Nanobody variants against a Brevibacterium metalloprotease

The target is a metalloprotease from Brevibacterium, possibly a single domain of it. The site is a helical stretch rich in charged residues, together with neighbouring loops.

Target sequence: MTERPAEGFGRLLVERSGGIGGMLLVWEVDIDASTRRDDLGPRIAELPWSDSRQSDDGPQTTGADRFAYLIESRFGRVRFGESQMPSEWKQLVDDVREVVEPQRRQPG

Starting nanobody: EVQLVESGGGLVQPGGSLTLSCAASGFTVSTYSMAWYRQAPGKKRELVAGIVRKGFAFYADSVKGRFTISRDNAKNSVYLQMNSLRAEDTAVYYCAASSRNSFRGGSADYWGQGTLVTVSS

Predicted structure:
Amino acid sequence: MTERPAEGFGRLLVERSGGIGGMLLVWEVDIDASTRRDDLGPRIAELPWSDSRQSDDGPQTTGADRFAYLIESRFGRVRFGESQMPSEWKQLVDDVREVVEPQRRQPG
Amino acid sequence: EVQLVESGGGLVQPGGSLTLSCAASGFTVSTYSMAWYRQAPGKKRELVAGIVRKGFAFYADSVKGRFTISRDNAKNSVYLQMNSLRAEDTAVYYCAASSRNSFRGGSADYWGQGTLVTVSS
């Protein structure tokens, strides 16, 4: 049994909704196994994750945004419309796209 | 003026333990992400352990389970407890501070002068 602290940064999931036919794109990365671990890990641990209620956002009207992003990790979960995403979150998403190819999922 | 001063290095036998200290002045350690790096002769400097501003600690795989980073805000200091030392842990150890939430490319805003740890029989 491992004592401490065995826990790492965990996995990061980014999901983009609003694609054609309602398809989702999902990027999932095991931060601890990534070559970007020492960059992405500390950034993820410091980001302002809210508690789950704050990041739940419902399916509200996004105004002009076509895409919405859900970002989830061991530290929490947040959702933003494309034009509402703060810059540090946008940069994280861009970096994740460089690390892994997305998977397509059907809505629901 | 910002300074980071490491101390606690020395000669130790394999299997031994050593505690490194990093005393900071000119800024408050809890407002920076703090890290220990090490550099062995002829090698690139590598991250050993870090602690983010919110207190989450993380480690290089090579030291996980053997080393522990900690921070004492009252003393404005960061420590590295090193247990079960091995010959490959021999290096100069540097304390580093970053106002960014990233240690990409081994980059940091401030660096100490380093303290030598030698693990040898």

All structures are computed, and each effect comes from comparing predicted interfaces, not from measurement. Numbering is sequential along each chain and follows no antibody scheme.

At the start, the binder's CDR2 loop covers target Phe9, Pro42, Ala45 and Phe75 and makes polar contacts with Glu46. Its CDR3 loop lies against target Asp39 and Arg43. Each design is compared with the parent sequence, the best one so far.

The first design changes asparagine 101 to alanine and alanine 108 to methionine, both in CDR3. Asn101 rests against target Arg43 and Glu46, sharing a backbone hydrogen bond with Arg43, while Ala108 has no lasting contact. The predicted effect is positive, and both substitutions are kept. Ala101 sits against target Pro42 and Arg43, Met108 stays off the interface, and binder Ser102 loses its hydrogen bond to target Asp39. A methyl group may suit the nonpolar proline ring, though neither substitution is tested alone.

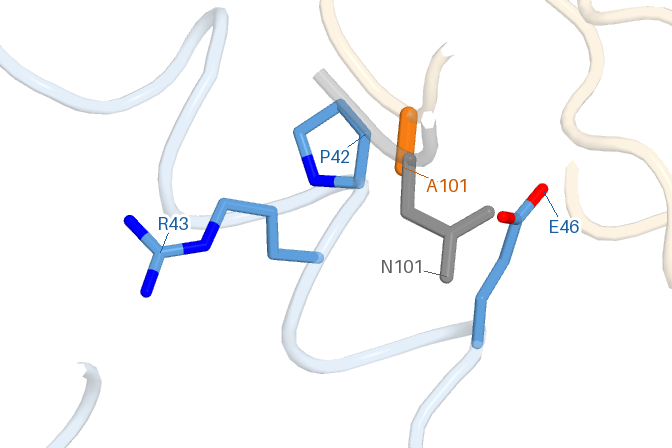
Asparagine 101 to alanine, with the old side chain in gray, the new one in orange, and target Pro42, Arg43 and Glu46 in blue. Dashes in these pictures mark polar contacts in a single prediction; the text goes by what most predictions agree on, which may be fewer bonds.

In CDR2, the next substitution is phenylalanine 56 to tyrosine. The original ring lies against target Gly8, Phe9, Ala45 and Phe75. The change is predicted to boost binding and joins the parent sequence. Tyr56 keeps those contacts and hydrogen-bonds to target Arg74 and the Gly8 backbone. Binder Val52, Phe58 and Phe103 also gain contacts with target Ala45, Gly8 and Phe9, respectively. The benefit may come from the hydroxyl's bonds, the closer fit around it, or both.

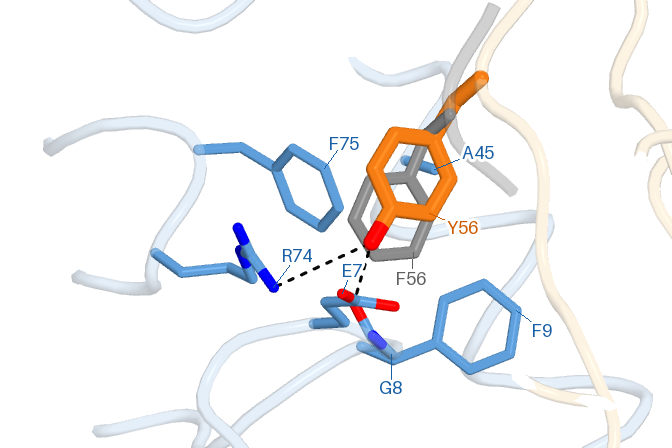
Phenylalanine 56 to tyrosine, beside target Gly8, Phe9, Arg74 and Phe75.

Another design combines phenylalanine 58 to tyrosine with phenylalanine 103 to leucine. Phe58, in CDR2, touches target Gly8, Phe9 and Arg37. Phe103, in CDR3, touches target Phe9 and Pro42 and shares a backbone hydrogen bond with Asp38. The predicted effect is strongly negative, and the parent sequence stands. No reliable complex emerges, so it is only an inference that the surface around target Phe9 prefers these rings unaltered.

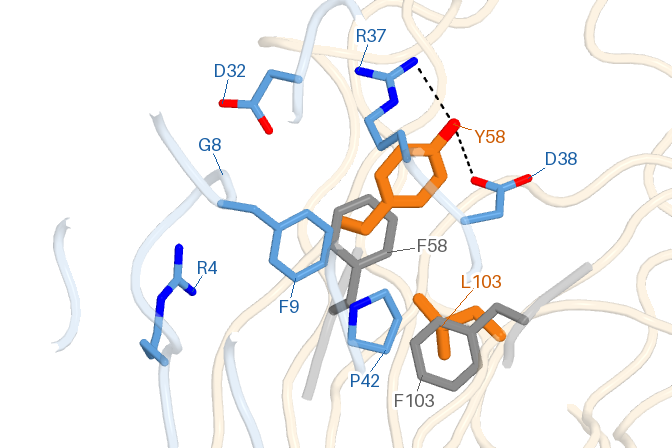
Phenylalanine 58 to tyrosine and phenylalanine 103 to leucine, near target Gly8, Phe9, Arg37, Asp38 and Pro42.

Arginine 53 to tyrosine comes with phenylalanine 103 to lysine. In CDR2, Arg53 holds target Glu46 through a salt bridge and a backbone hydrogen bond, while Phe103 covers target Phe9 and Pro42. The pair is predicted to diminish binding sharply and is dropped. The binder's placement is uncertain, but removing a charge pair and putting a charge on a nonpolar patch could both be costly.

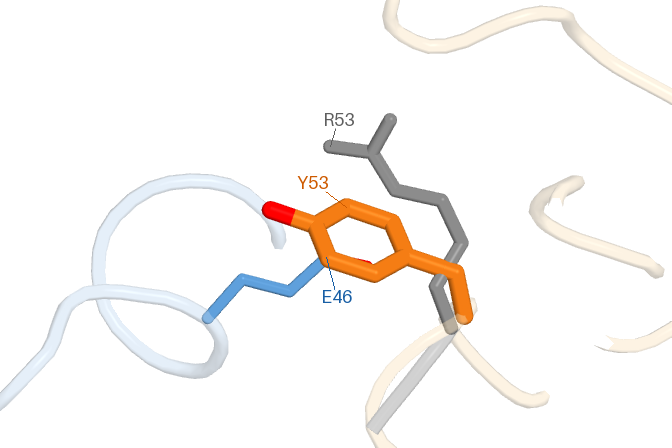
Arginine 53 to tyrosine beside target Glu46, with the variant overlaid on the earlier pose.

The following design makes tyrosine 56 to leucine and serine 102 to threonine substitutions. Tyr56 spans target Gly8, Phe9, Ala45, Arg74 and Phe75, whereas Ser102 only grazes target Asp38, Asp39 and Pro42. The predicted effect is negative, and neither is kept. Leu56 reaches only target Phe75, Thr102 remains peripheral, and binder Val52 loses target Ala45. Leucine probably cannot cover this patch as a flat ring does.

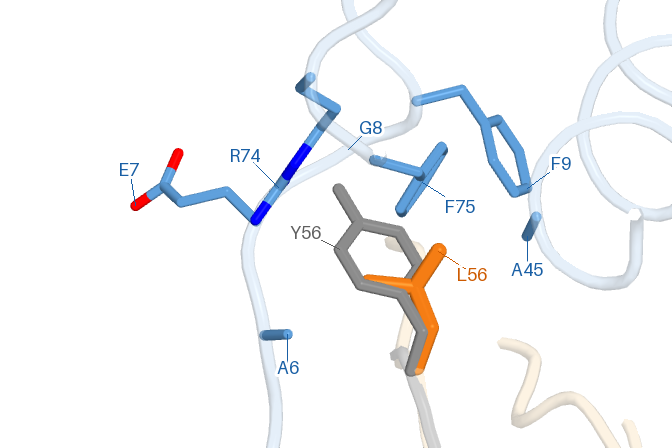
Tyrosine 56 to leucine near target Phe9, Ala45 and Phe75, with the old binder overlaid on the new pose.

Two CDR2 neighbours change together, arginine 53 to asparagine and lysine 54 to tyrosine. Both original residues contact target Glu46, and Lys54 hydrogen-bonds to the target backbone at Glu46 and Leu47. Predicted binding diminishes greatly, so the design is set aside. It has no dependable pose. Losing two positive side chains beside an acidic residue is a plausible cause.

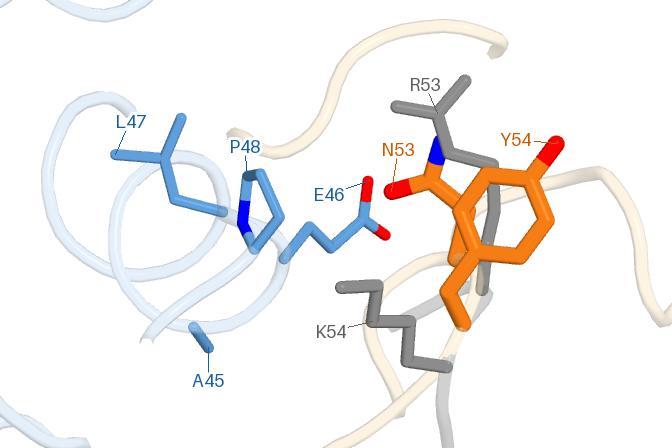
Arginine 53 to asparagine and lysine 54 to tyrosine, overlaid on the earlier pose near target Glu46 and Leu47.

Valine 52 to isoleucine is paired with arginine 104 to glycine. Val52, in CDR2, nestles against target Pro42, Ala45 and Glu46, and Arg104, in CDR3, lies along target Asp38 and Asp39. The predicted effect is large and negative, leaving the parent sequence in place. The complex is too uncertain to inspect. Isoleucine may crowd the helix, while glycine removes a positive charge beside two aspartates and may loosen the loop.

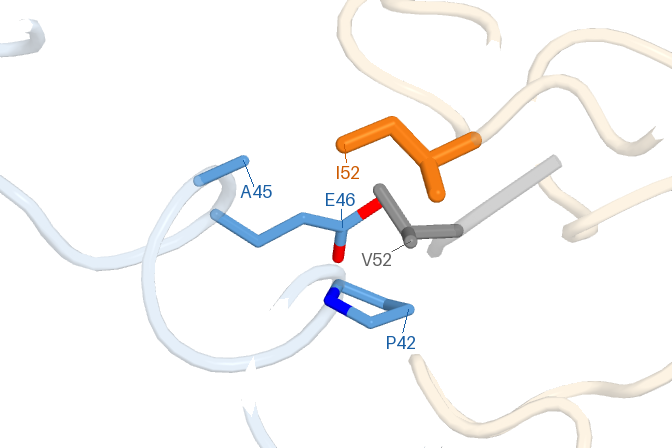
Valine 52 to isoleucine, with target Pro42, Ala45 and Glu46.

Within CDR3, serine 102 to arginine accompanies phenylalanine 103 to methionine. Ser102 skims the target helix, and Phe103 bridges target Phe9 and Pro42. These substitutions are predicted to diminish binding severely and are not kept. The binder shifts, and Arg102 forms a salt bridge with target Asp39 but also approaches the like-charged Arg43. Met103 retains only target Pro42. The new charge pair apparently cannot offset the repulsion and lost contacts.

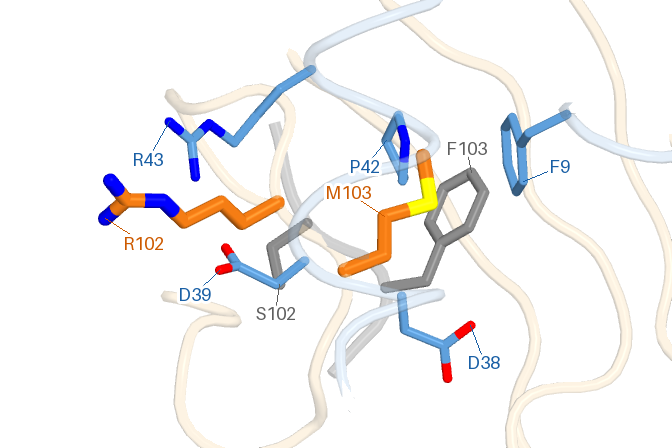
Serine 102 to arginine and phenylalanine 103 to methionine, with target Phe9, Asp39, Pro42 and Arg43.

A single substitution, arginine 104 to tyrosine, replaces the side chain that lies along target Asp38 and Asp39. Its predicted effect is negative, so arginine stays. Tyr104 touches only Asp39, and binder Phe58 trades target Gly8 and Arg37 for Pro42. This design isolates position 104 and suggests that a long, positive side chain suits the acidic pair and helps keep CDR2 seated.

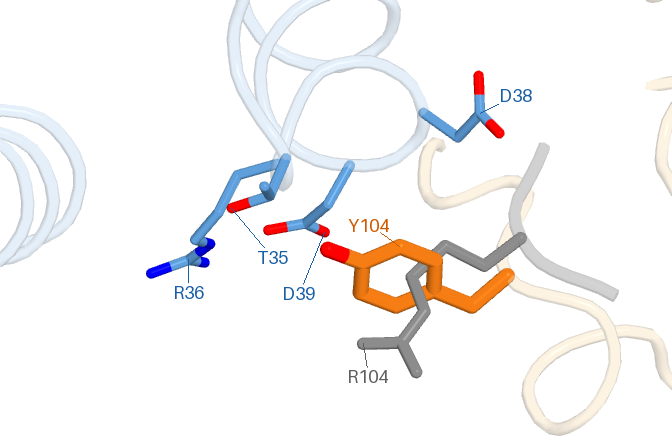
Arginine 104 to tyrosine, near target Arg36, Asp38 and Asp39.

Next come serine 33 to isoleucine, in CDR1, and tyrosine 56 to phenylalanine. Ser33 scarcely reaches target Glu46, while Tyr56 hydrogen-bonds to target Gly8 and Arg74. The predicted effect is roughly neutral, and the parent sequence is retained. Ile33 now leans on Glu46, and Phe56 keeps target Phe9, Ala45 and Phe75 without the hydrogen bonds. Either the changes offset each other or both matter little.

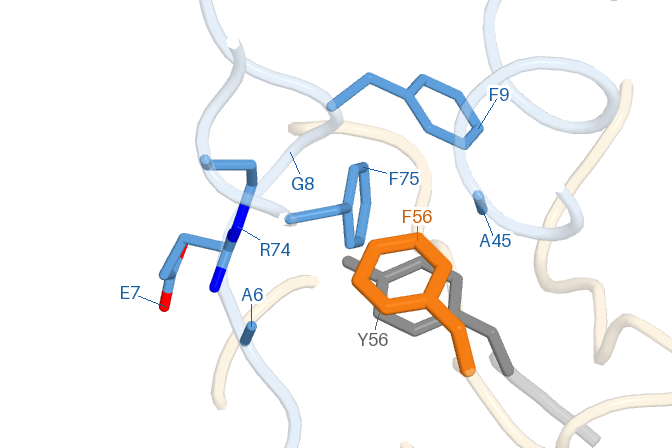
Tyrosine 56 to phenylalanine, with target Gly8, Phe9, Ala45, Arg74 and Phe75.

Tyrosine 56 to phenylalanine is also combined with arginine 104 to glycine, altering the ring on target Phe9 and Phe75 and the side chain on target Asp38 and Asp39. Here the predicted effect is strongly negative, and the design is dropped. Gly104 only brushes Asp38, binder Phe56 and Phe58 both lose target Gly8, and binder Phe103 loses target Phe9. Since Phe56 is tolerated in the previous design, the missing arginine is the likelier cause.

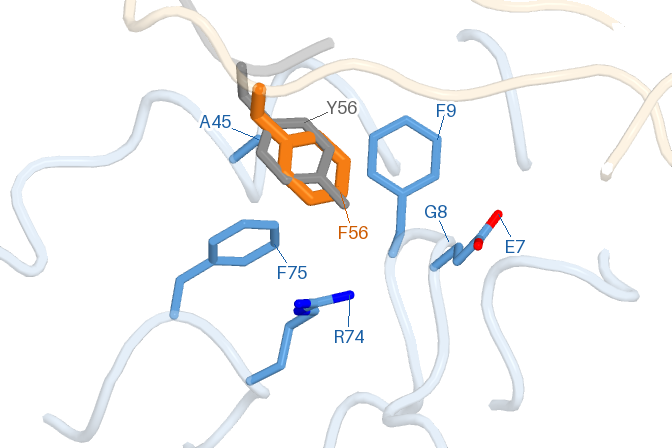
Tyrosine 56 to phenylalanine, near target Glu7, Gly8, Phe9 and Phe75.

Valine 52 to phenylalanine and arginine 104 to glutamate both face the target helix, where Val52 meets Pro42, Ala45 and Glu46 and Arg104 meets the two aspartates. Binding is predicted to diminish steeply, and neither is adopted. No trustworthy pose results. The ring may be too bulky, and the aspartates would be expected to repel glutamate.

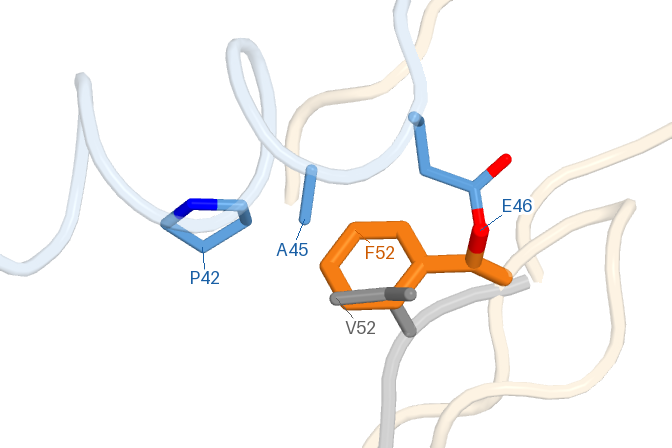
Valine 52 to phenylalanine, with target Pro42, Ala45 and Glu46.

Tyrosine 56 to asparagine and phenylalanine 103 to histidine replace two rings that both touch target Phe9. The predicted effect is heavily negative, so the parent sequence continues. The binder cannot be placed with confidence. Smaller, more polar side chains probably match this hydrophobic surface poorly.

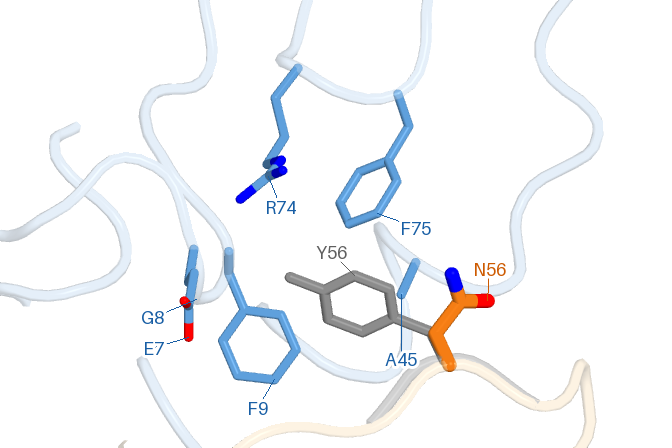
Tyrosine 56 to asparagine, overlaid on the earlier pose near target Gly8, Phe9, Arg74 and Phe75.

Another design joins tyrosine 56 to phenylalanine with glycine 105 to arginine. Tyr56 has its ring contacts and its bonds to target Gly8 and Arg74, while Gly105, in CDR3, has no stable contact. The pair is predicted to boost binding and becomes part of the parent sequence. Phe56 touches target Gly8, Phe9, Ala45, Arg74 and Phe75, so the hydroxyl appears dispensable. Arg105 makes no persistent contact, and the contacts do not explain the gain. Arginine might stiffen the loop or add distant attraction to the acidic helix.

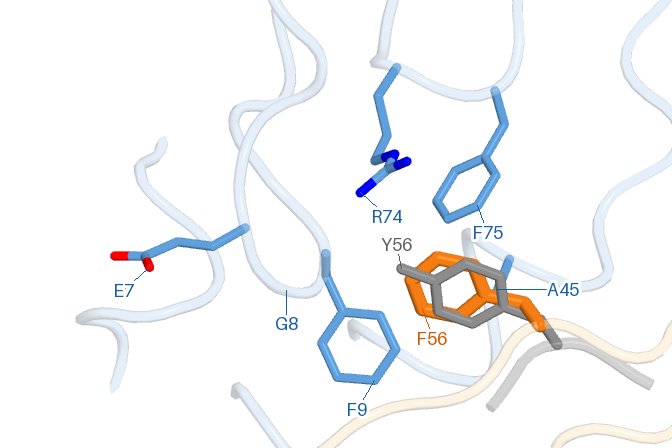
Tyrosine 56 to phenylalanine, beside target Gly8, Phe9, Ala45, Arg74 and Phe75.

Phenylalanine 58 to tyrosine is then paired with arginine 104 to proline. Phe58 contacts target Gly8, Phe9 and Arg37, and Arg104 contacts target Asp38 and Asp39. A strongly negative predicted effect rules the pair out, and no reliable pose is found. Proline removes the charge and constrains the backbone, and the added hydroxyl may fit poorly, but their effects cannot be separated.

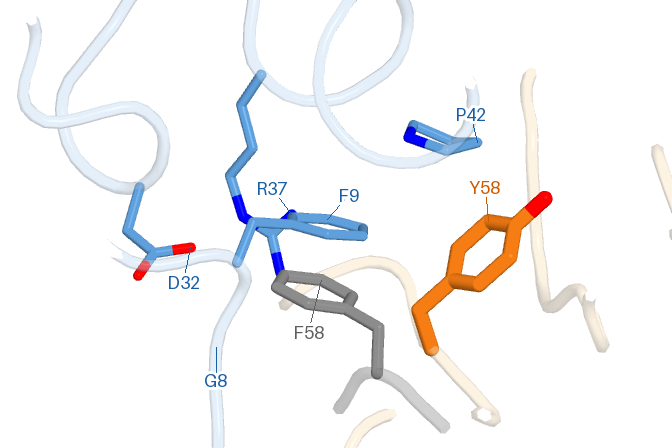
Phenylalanine 58 to tyrosine, near target Gly8, Phe9, Asp32 and Arg37.

Serine 102 to arginine and arginine 104 to tyrosine move a positive charge along CDR3, from a residue resting on the target's aspartates to one that only grazes them. This is predicted to diminish binding greatly, and the parent sequence stands. In a shifted pose, Arg102 sits near target Arg43 with no salt bridge, Tyr104 has no stable contact, and binder Lys64 nears target Arg37. Where the charge sits seems to matter, since this helix carries basic residues among its acidic ones.

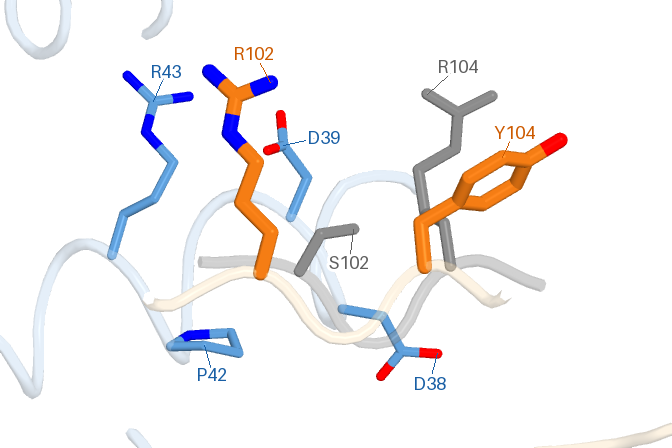
Serine 102 to arginine and arginine 104 to tyrosine, with target Asp38, Asp39, Pro42 and Arg43.

The best design overall carries asparagine 101 to alanine, glycine 105 to arginine and alanine 108 to methionine, with position 56 back at phenylalanine. Its predicted binding is far better than that of the start, and its interface is modelled with confidence.

Final sequence: EVQLVESGGGLVQPGGSLTLSCAASGFTVSTYSMAWYRQAPGKKRELVAGIVRKGFAFYADSVKGRFTISRDNAKNSVYLQMNSLRAEDTAVYYCAASSRASFRRGSMDYWGQGTLVTVSS

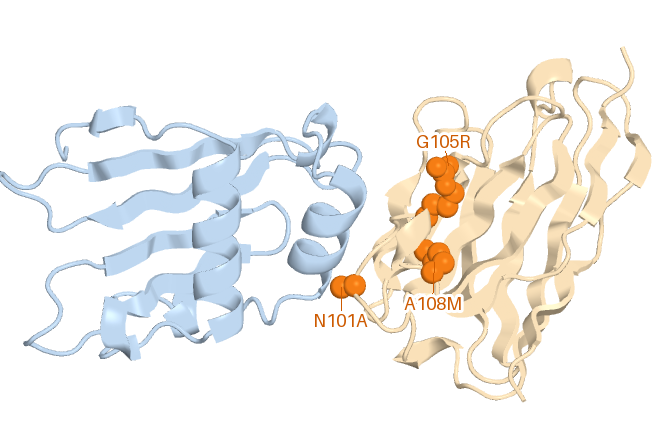
The final complex, with the target in pale blue, the binder in pale orange, and side chains that differ from the start as orange spheres.

For this target, the predictions favor aromatic rings around its Phe9: phenylalanine or tyrosine at binder position 56, and phenylalanine at 58 and 103. They favor the compact Val52 and Ala101 against the helix at target Pro42. Positive side chains fit where they meet acids, with binder Arg53 and Lys54 at target Glu46 and binder Arg104 along target Asp38 and Asp39. Binder Arg105 and Met108 accompany gains without steady contact. Only positions 56 and 104 are varied alone, so the other preferences are less certain. The predictions argue against extra bulk at 52, nonaromatic residues at 56, replacing Phe58 or Phe103, removing the charges at 53, 54 or 104, and placing arginine at 102 beside the target's Arg43.